Q: What is the arginine that stands out on a helix at this binding site?

A: It belongs to the target, a Pseudomonas protein containing a DNA polymerase III beta sliding clamp central domain, and lies beside a patch of strands and loops. All structures and binding effects here are inferred by computation, not observed.

Q: The target sequence is: MTFIARVNPKYFAAIHHCAAKGDVRYYLNAVHLERHPAGGVLIVATNGHFMGAMHDPDGWIDPTRESVLLGSVSKRLLSACTARRGADHEPPAQLWIAEKFSLVSSQVETIEEPELFGETSHLTEKTELVDGVFPSWRKVMPSKRRTQVEPFPCLNGEYLEVFNKIGVLLSGQKQFGGGGIRLEPSQGKGSVVVRFNHHELVDRFPGIVMPMHADPVESLLPEWAAPKDEDQKAA

The starting minibinder is: MKISEEEALEIGQELANIVSEKLKQPAKNAGKKAIERAEKEGVDLSIEILVDAIDDFLDEYEVTPKEQKKISQVKLRLYVLDEKS

The two are predicted to dock like this:
Amino acid sequence: MTFIARVNPKYFAAIHHCAAKGDVRYYLNAVHLERHPAGGVLIVATNGHFMGAMHDPDGWIDPTRESVLLGSVSKRLLSACTARRGADHEPPAQLWIAEKFSLVSSQVETIEEPELFGETSHLTEKTELVDGVFPSWRKVMPSKRRTQVEPFPCLNGEYLEVFNKIGVLLSGQKQFGGGGIRLEPSQGKGSVVVRFNHHELVDRFPGIVMPMHADPVESLLPEWAAPKDEDQKAA
Amino acid sequence: MKISEEEALEIGQELANIVSEKLKQPAKNAGKKAIERAEKEGVDLSIEILVDAIDDFLDEYEVTPKEQKKISQVKLRLYVLDEKS
């Protein structure tokens, strides 16, 4: 069979936001797919600063493979994965992955021969399997909330913006910020867990982000911005 | 998989038949550029070189969604042939 994997195109594109870009650790410039023991496919990516994972219960990987590491994902492929509709006026439903190319299709059923997609094929695009070992990503996932009262970790705002883009994509809404992003510091790992405050997404997308080093500040506000006793008295 | 120069030029013409008038010559040139690249590098002309030339065309020129779909169908046919080799 030409194809070795099949995943939800929207989930794939969402997780691709977490992949590295031009990293010398070339196995991070890719999206990792692995079979879930309960069925379907886990889609994972990281750039070493943050990570995202999703479970596609309808995903498939060829039984002769434990995992797939897909690189060389073009802007055209990502656009086809996230389009509302393709040229056949149907939404993309499946991303089919072969060794040298990938195909986005509106077809919801398994197609055994590539030529049989016909009008349901939206895009065929070069992709490459990366010959490398993806990190043991489960080892960096925290198990417990932080219970100690400490200052909230310092986070890179650019990393938070990536999670906002993922939330917008997965929700299909132009203004995801209304639902919000949950940030939960972990116990003992230093990482901050990211989830979307959206009923359909809170259990579908876990992410993590590593905080930046920050020296403590002694006051809640700088002196010039803090309220003064005069400002409080008129009560 | 190796392909002939005639086959590469036929693919270039097929692309030209898909795209708008303004893009017909650039699309046709994808076949010629694949041939020239193989000659310059001293390697056999292959499906991979031809698909790379098609992708260079798509990177440089903007096509409609329907044209992109038709070009993608050409690329799919080429990838399937390459799998058989």

How do they meet?

A: The binder's third helix faces that arginine, Arg76, while its fourth lies across the patch. This design is the incumbent, and replacements carry forward only if they improve on it.

Q: What does D55N do? In the binder's third helix, Asp55 forms a salt bridge with the target's Arg76, close to the like-charged Glu125.

A: The design is expected to be a weaker binder. Asn55 only grazes those residues, so the salt bridge probably outweighs any repulsion.

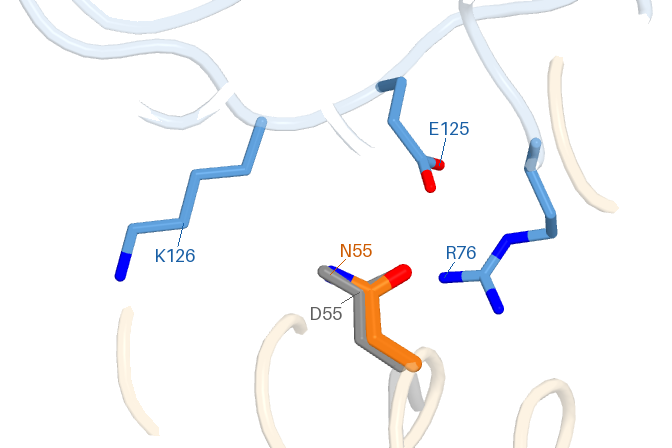
D55N near Arg76, Glu125 and Lys126, with the old side chain gray, the new one orange and target residues blue. Here and below, any dashes link polar atoms that lie close in one sampled model; the text counts only contacts that most of the models share.

Q: And D82E, where the fourth helix's Asp82 pairs with the target's Lys100?

A: Expected binding is about the same. Glu82 keeps the salt bridge, suggesting either acid serves.

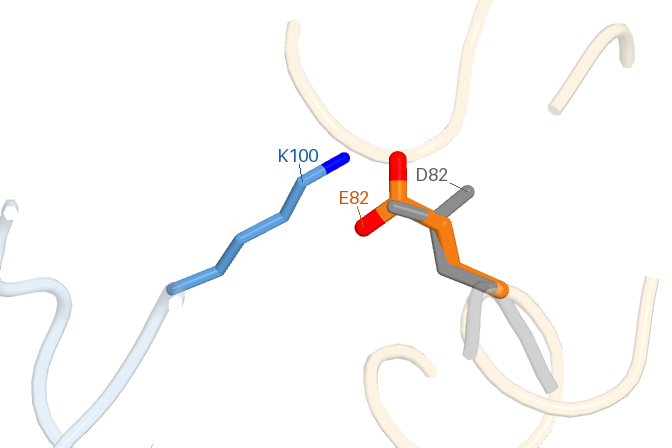
D82E beside the target's Lys100.

Q: What about P65G, L76F and Y79N, all in the fourth helix? Pro65 brushes the target's Ala87. Leu76 packs against its Phe101, Leu103, Pro114 and Thr124, and Tyr79 against Phe101, Thr124 and Lys126.

A: A much weaker binder is expected, with no reliable placement on the target. Disturbing both large nonpolar anchors may be responsible, though no replacement is isolated.

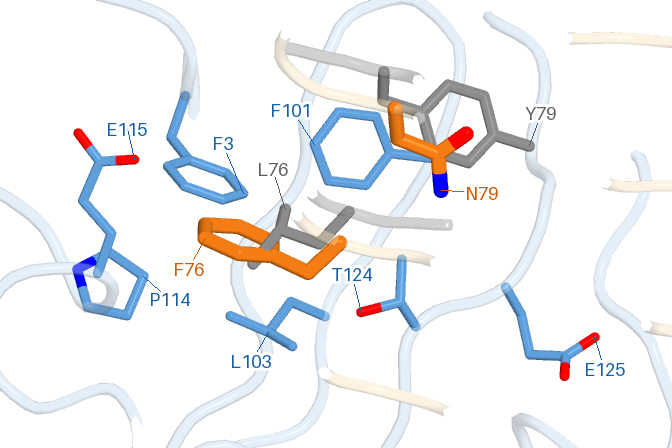
L76F and Y79N near the target's Phe101, Leu103 and Thr124.

Q: Suppose Y79N comes with E48T and K69T? The third helix's Glu48 skims the target's Lys126. The fourth's Lys69 rests on Ala87 and holds Glu119 by a salt bridge and a backbone hydrogen bond.

A: This one is expected to bind more weakly. Thr48 has no stable contact, Thr69 merely packs on Glu119, and Asn79 keeps only Phe101. Shrinking the latter side chains plausibly loosens the helix.

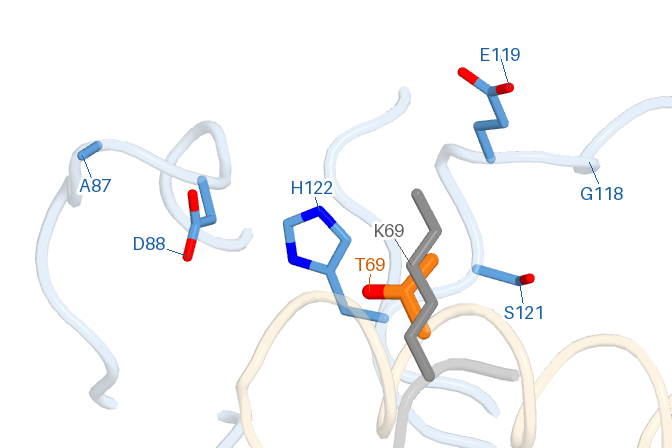
K69T near the target's Ala87, Glu119 and Ser121.

Q: How does L76V fare alone, given Leu76's seat against the target's Phe101 and Leu103?

A: It is expected to give a weaker binder. Val76 touches Pro114, Glu115 and Thr124 but misses Phe101 and Leu103. Valine is probably too short, and it also suits helices less well.

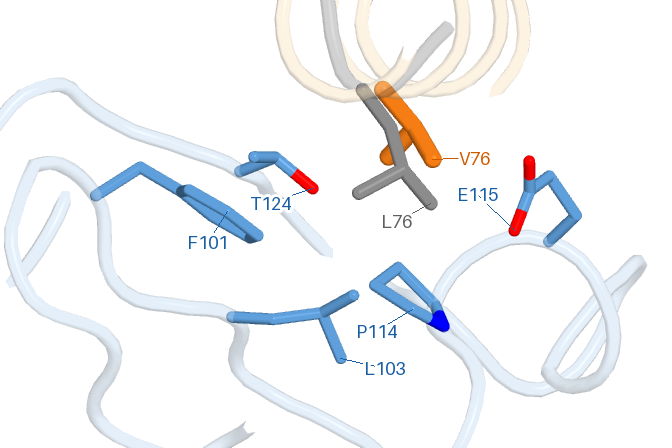
L76V near the target's Phe101, Leu103 and Pro114.

Q: Take D59T, K75F and V80L. The third helix's Asp59 pairs with the target's Arg76. In the fourth, Lys75 sits near that arginine and bonds to Glu125 and Thr124's backbone, while Val80 contacts Pro114 and Glu115.

A: The expectation is a weaker binder. Thr59 hydrogen-bonds to Arg76, Phe75 lies on Thr124, and Leu80 moves to Phe117. The new packing apparently cannot repay the lost salt bridges.

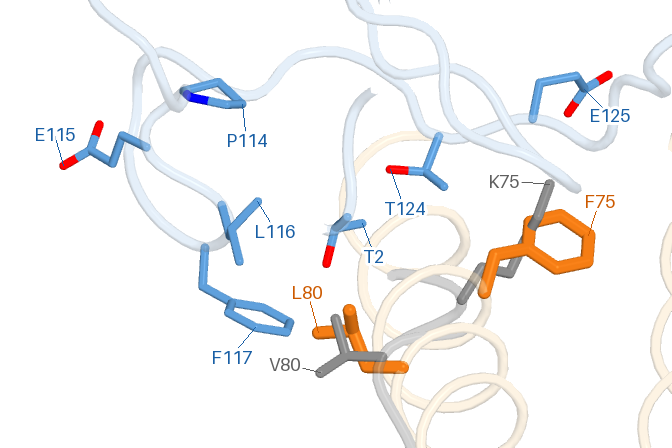
V80L and K75F near the target's Phe117, Thr124 and Glu125.

Q: What of D55Q, L76H and Y79G, replacing a partner of the target's Arg76 and the residues covering its Phe101?

A: The design is expected to be a far weaker binder, and its position is uncertain. Losing charge pairing and nonpolar bulk together likely leaves too little to hold it.

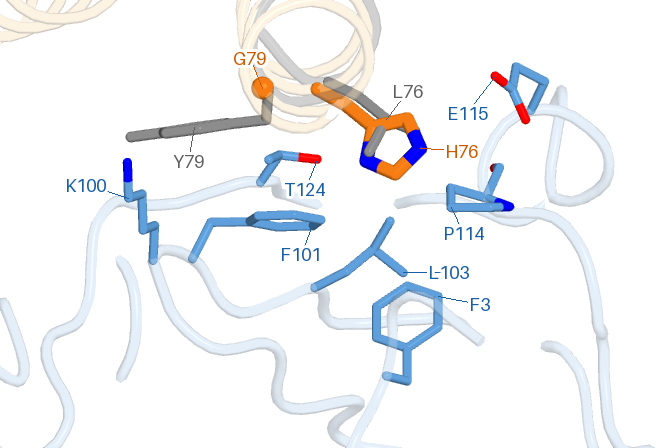
L76H and Y79G overlaid on the earlier design's pose, near the target's Phe101, Leu103 and Thr124.

Q: And Q68R? Early in the fourth helix, Gln68 leans on the target's Leu123.

A: Here a much weaker binder is expected. Arg68 still meets Leu123, but the binder's Ser72 loses its hydrogen bond to Thr124's backbone. Positive charge near the target's Arg76 may contribute, though the contacts hardly explain so large a drop.

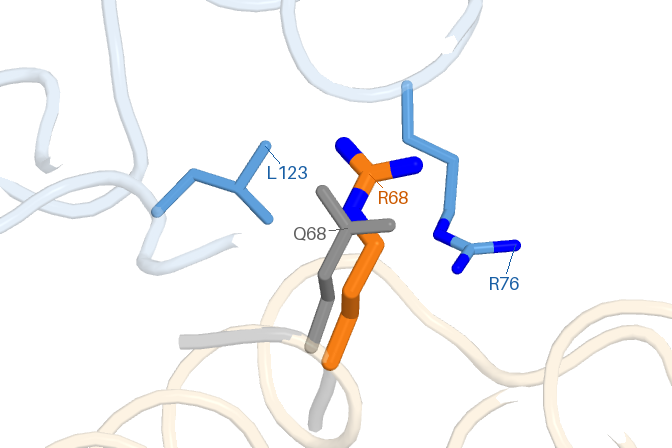
Q68R near the target's Arg76 and Leu123.

Q: How about Q68I, S72N and K75N? Gln68 and Ser72 pack on the target's Leu123, Ser72 and Lys75 bond to Thr124's backbone, and Lys75 pairs with Glu125.

A: Binding is expected to be far weaker. Ile68 scarcely reaches Leu123, Asn72 keeps only that contact, and Asn75 disengages. The helix seems to lose its hold on the strand edge.

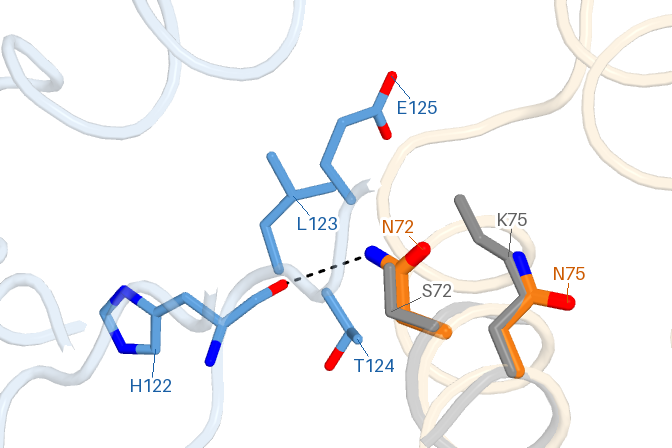
S72N and K75N along the target's Leu123, Thr124 and Glu125.

Q: What happens with K66D, K69S and L76R? In the fourth helix, Lys66 grazes the target's Ala87, Lys69 holds Glu119, and Leu76 sits against Phe101.

A: They are expected to make a weaker binder. Asp66 has no lasting contact and Ser69 loses Glu119. The binder's new Arg76 packs on Leu103 and Phe117 and hydrogen-bonds to Thr124 and Leu116's backbone, but misses Phe101. Charge may suit this nonpolar patch poorly, though the blame could be shared.

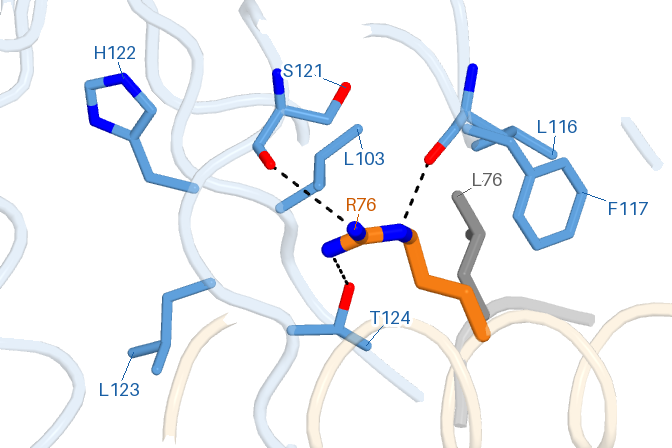
L76R near the target's Leu103, Leu116, Phe117 and Thr124.

Q: And K66R alone, where Lys66 just brushes the target's Ala87?

A: No real change in binding is expected. Arg66 keeps both the charge and the glancing contact.

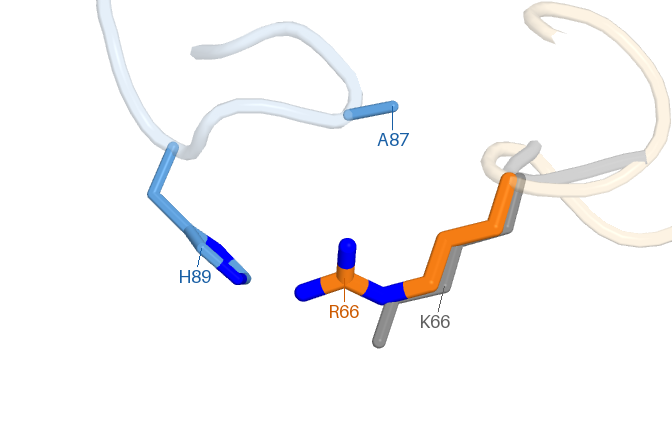
K66R near the target's Ala87 and His89.

Q: Does G31M matter? Gly31, in the second helix, has no stable target contact.

A: The design is expected to be a comparable binder. Met31 also stays off the interface.

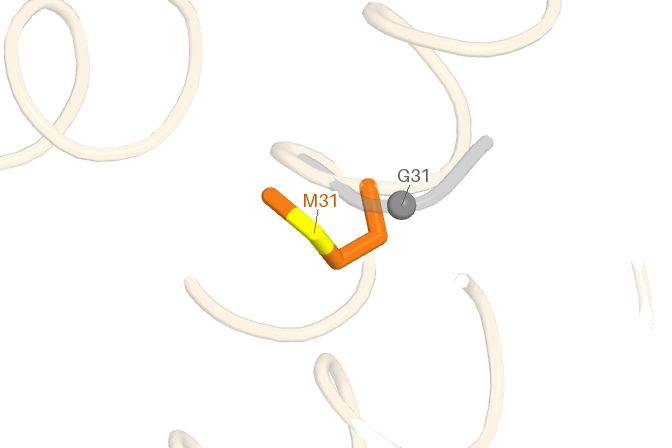
G31M, with no target residue close enough to draw.

Q: What about E48D, where Glu48 skims the target's Lys126?

A: Expected strength stays about level. Asp48 gains a salt bridge with Lys100, but such a peripheral pair may add little.

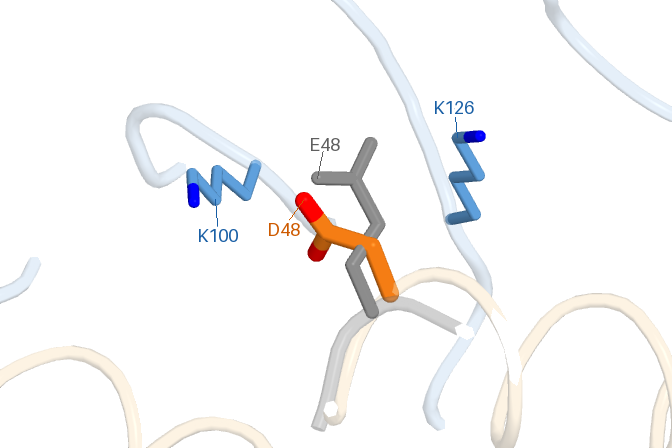
E48D near the target's Lys100 and Lys126.

Q: And E62D? Glu62 lies in a binder loop, without a steady partner on the target.

A: An equivalent binder is expected. Asp62 keeps the charge and finds no partner either.

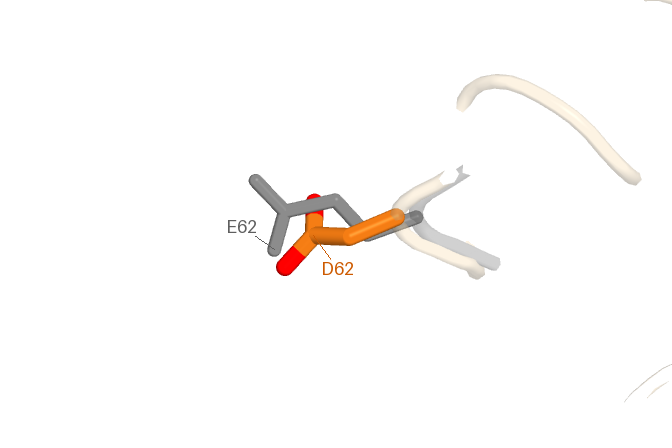
E62D, with no target residue near enough to show.

Q: Consider L58Y, D59E and Y79W. The third helix's Leu58 packs on the target's Arg76, Asp59 pairs with it, and Tyr79 covers Phe101, Thr124 and Lys126.

A: This design is expected to be a weaker binder. Tyr58 keeps the packing, but Glu59 loses the salt bridge, and Trp79 trades Thr124 for Lys100. The larger side chains may unseat the helices.

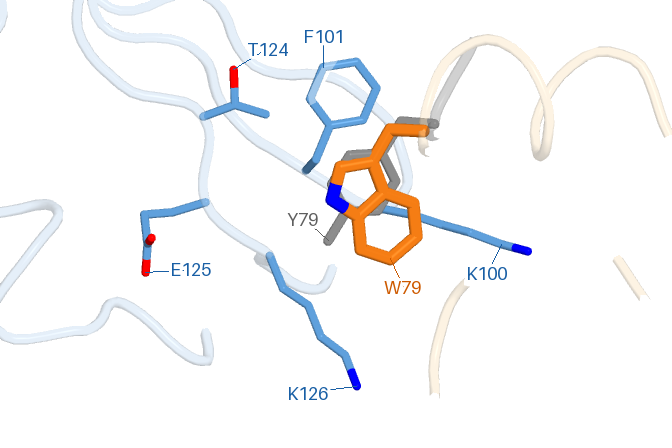
Y79W near the target's Lys100, Phe101, Thr124 and Lys126.

Q: What does K69Q do, given Lys69's contacts with the target's Ala87 and Glu119?

A: It is expected to yield a stronger binder, which becomes the incumbent. Gln69 gives up the salt bridge but hydrogen-bonds to the backbones of both Glu119 and Ser121. Its amide probably fits this loop better, with a reach that threonine and serine lack.

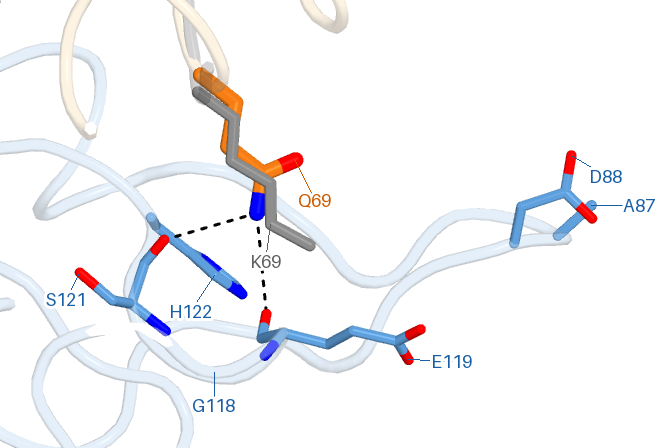
K69Q near the target's Ala87, Glu119, Ser121 and His122.

Q: On that incumbent, what about S4T, K28R and Q68L? Ser4, in a loop, and Lys28, in the second helix, have no stable target contacts; Gln68 leans on the target's Leu123.

A: A stronger binder is expected, and all three replacements carry forward. Thr4 and Arg28 stay off the interface, while Leu68 packs on Leu123. The binder's Arg77 gains the target's Phe117 and its Glu83 bonds to Thr2's backbone, though Tyr79 loses Lys126. Leucine against leucine is a plausible cause, but it is not tested alone.

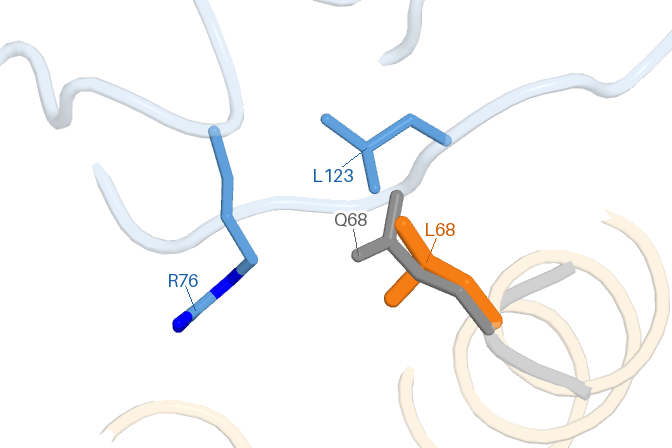
Q68L near the target's Arg76 and Leu123.

Q: Which design is best overall?

A: The one carrying S4T, K28R, Q68L and K69Q, whose interface is confidently predicted: MKITEEEALEIGQELANIVSEKLKQPARNAGKKAIERAEKEGVDLSIEILVDAIDDFLDEYEVTPKELQKISQVKLRLYVLDEKS

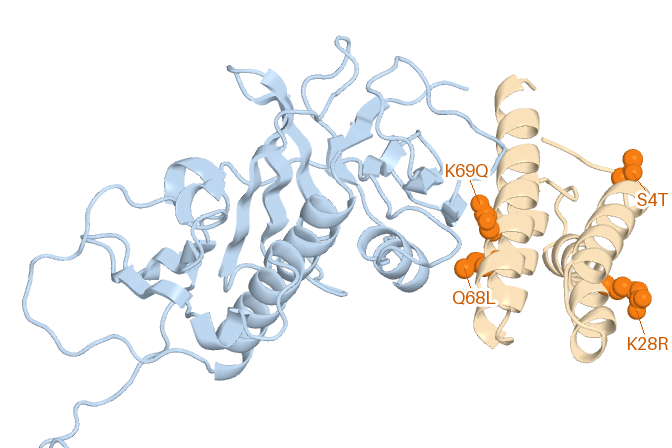
The final complex, with the target pale blue, the binder pale orange and the changed side chains as orange spheres.

Q: What does this target want from a binder?

A: The predictions favor aspartates at binder positions 55 and 59 and leucine at 58 around the target's Arg76, with acids at 52 and 82 facing its Lys126 and Lys100. Along the fourth helix, they favor glutamine at 69 for the target's loop backbone, Ser72 and Lys75 for the strand edge at Thr124, and Leu76 and Tyr79 over Phe101. Leucine at 68 appears to suit the target's Leu123.

They argue against neutralizing Asp55, shortening Leu76 or placing arginine at 68. Less certainly, since the evidence comes from combined replacements, they discourage changing Asp59, Ser72, Lys75 or Tyr79. Conservative swaps at the rim make little predicted difference.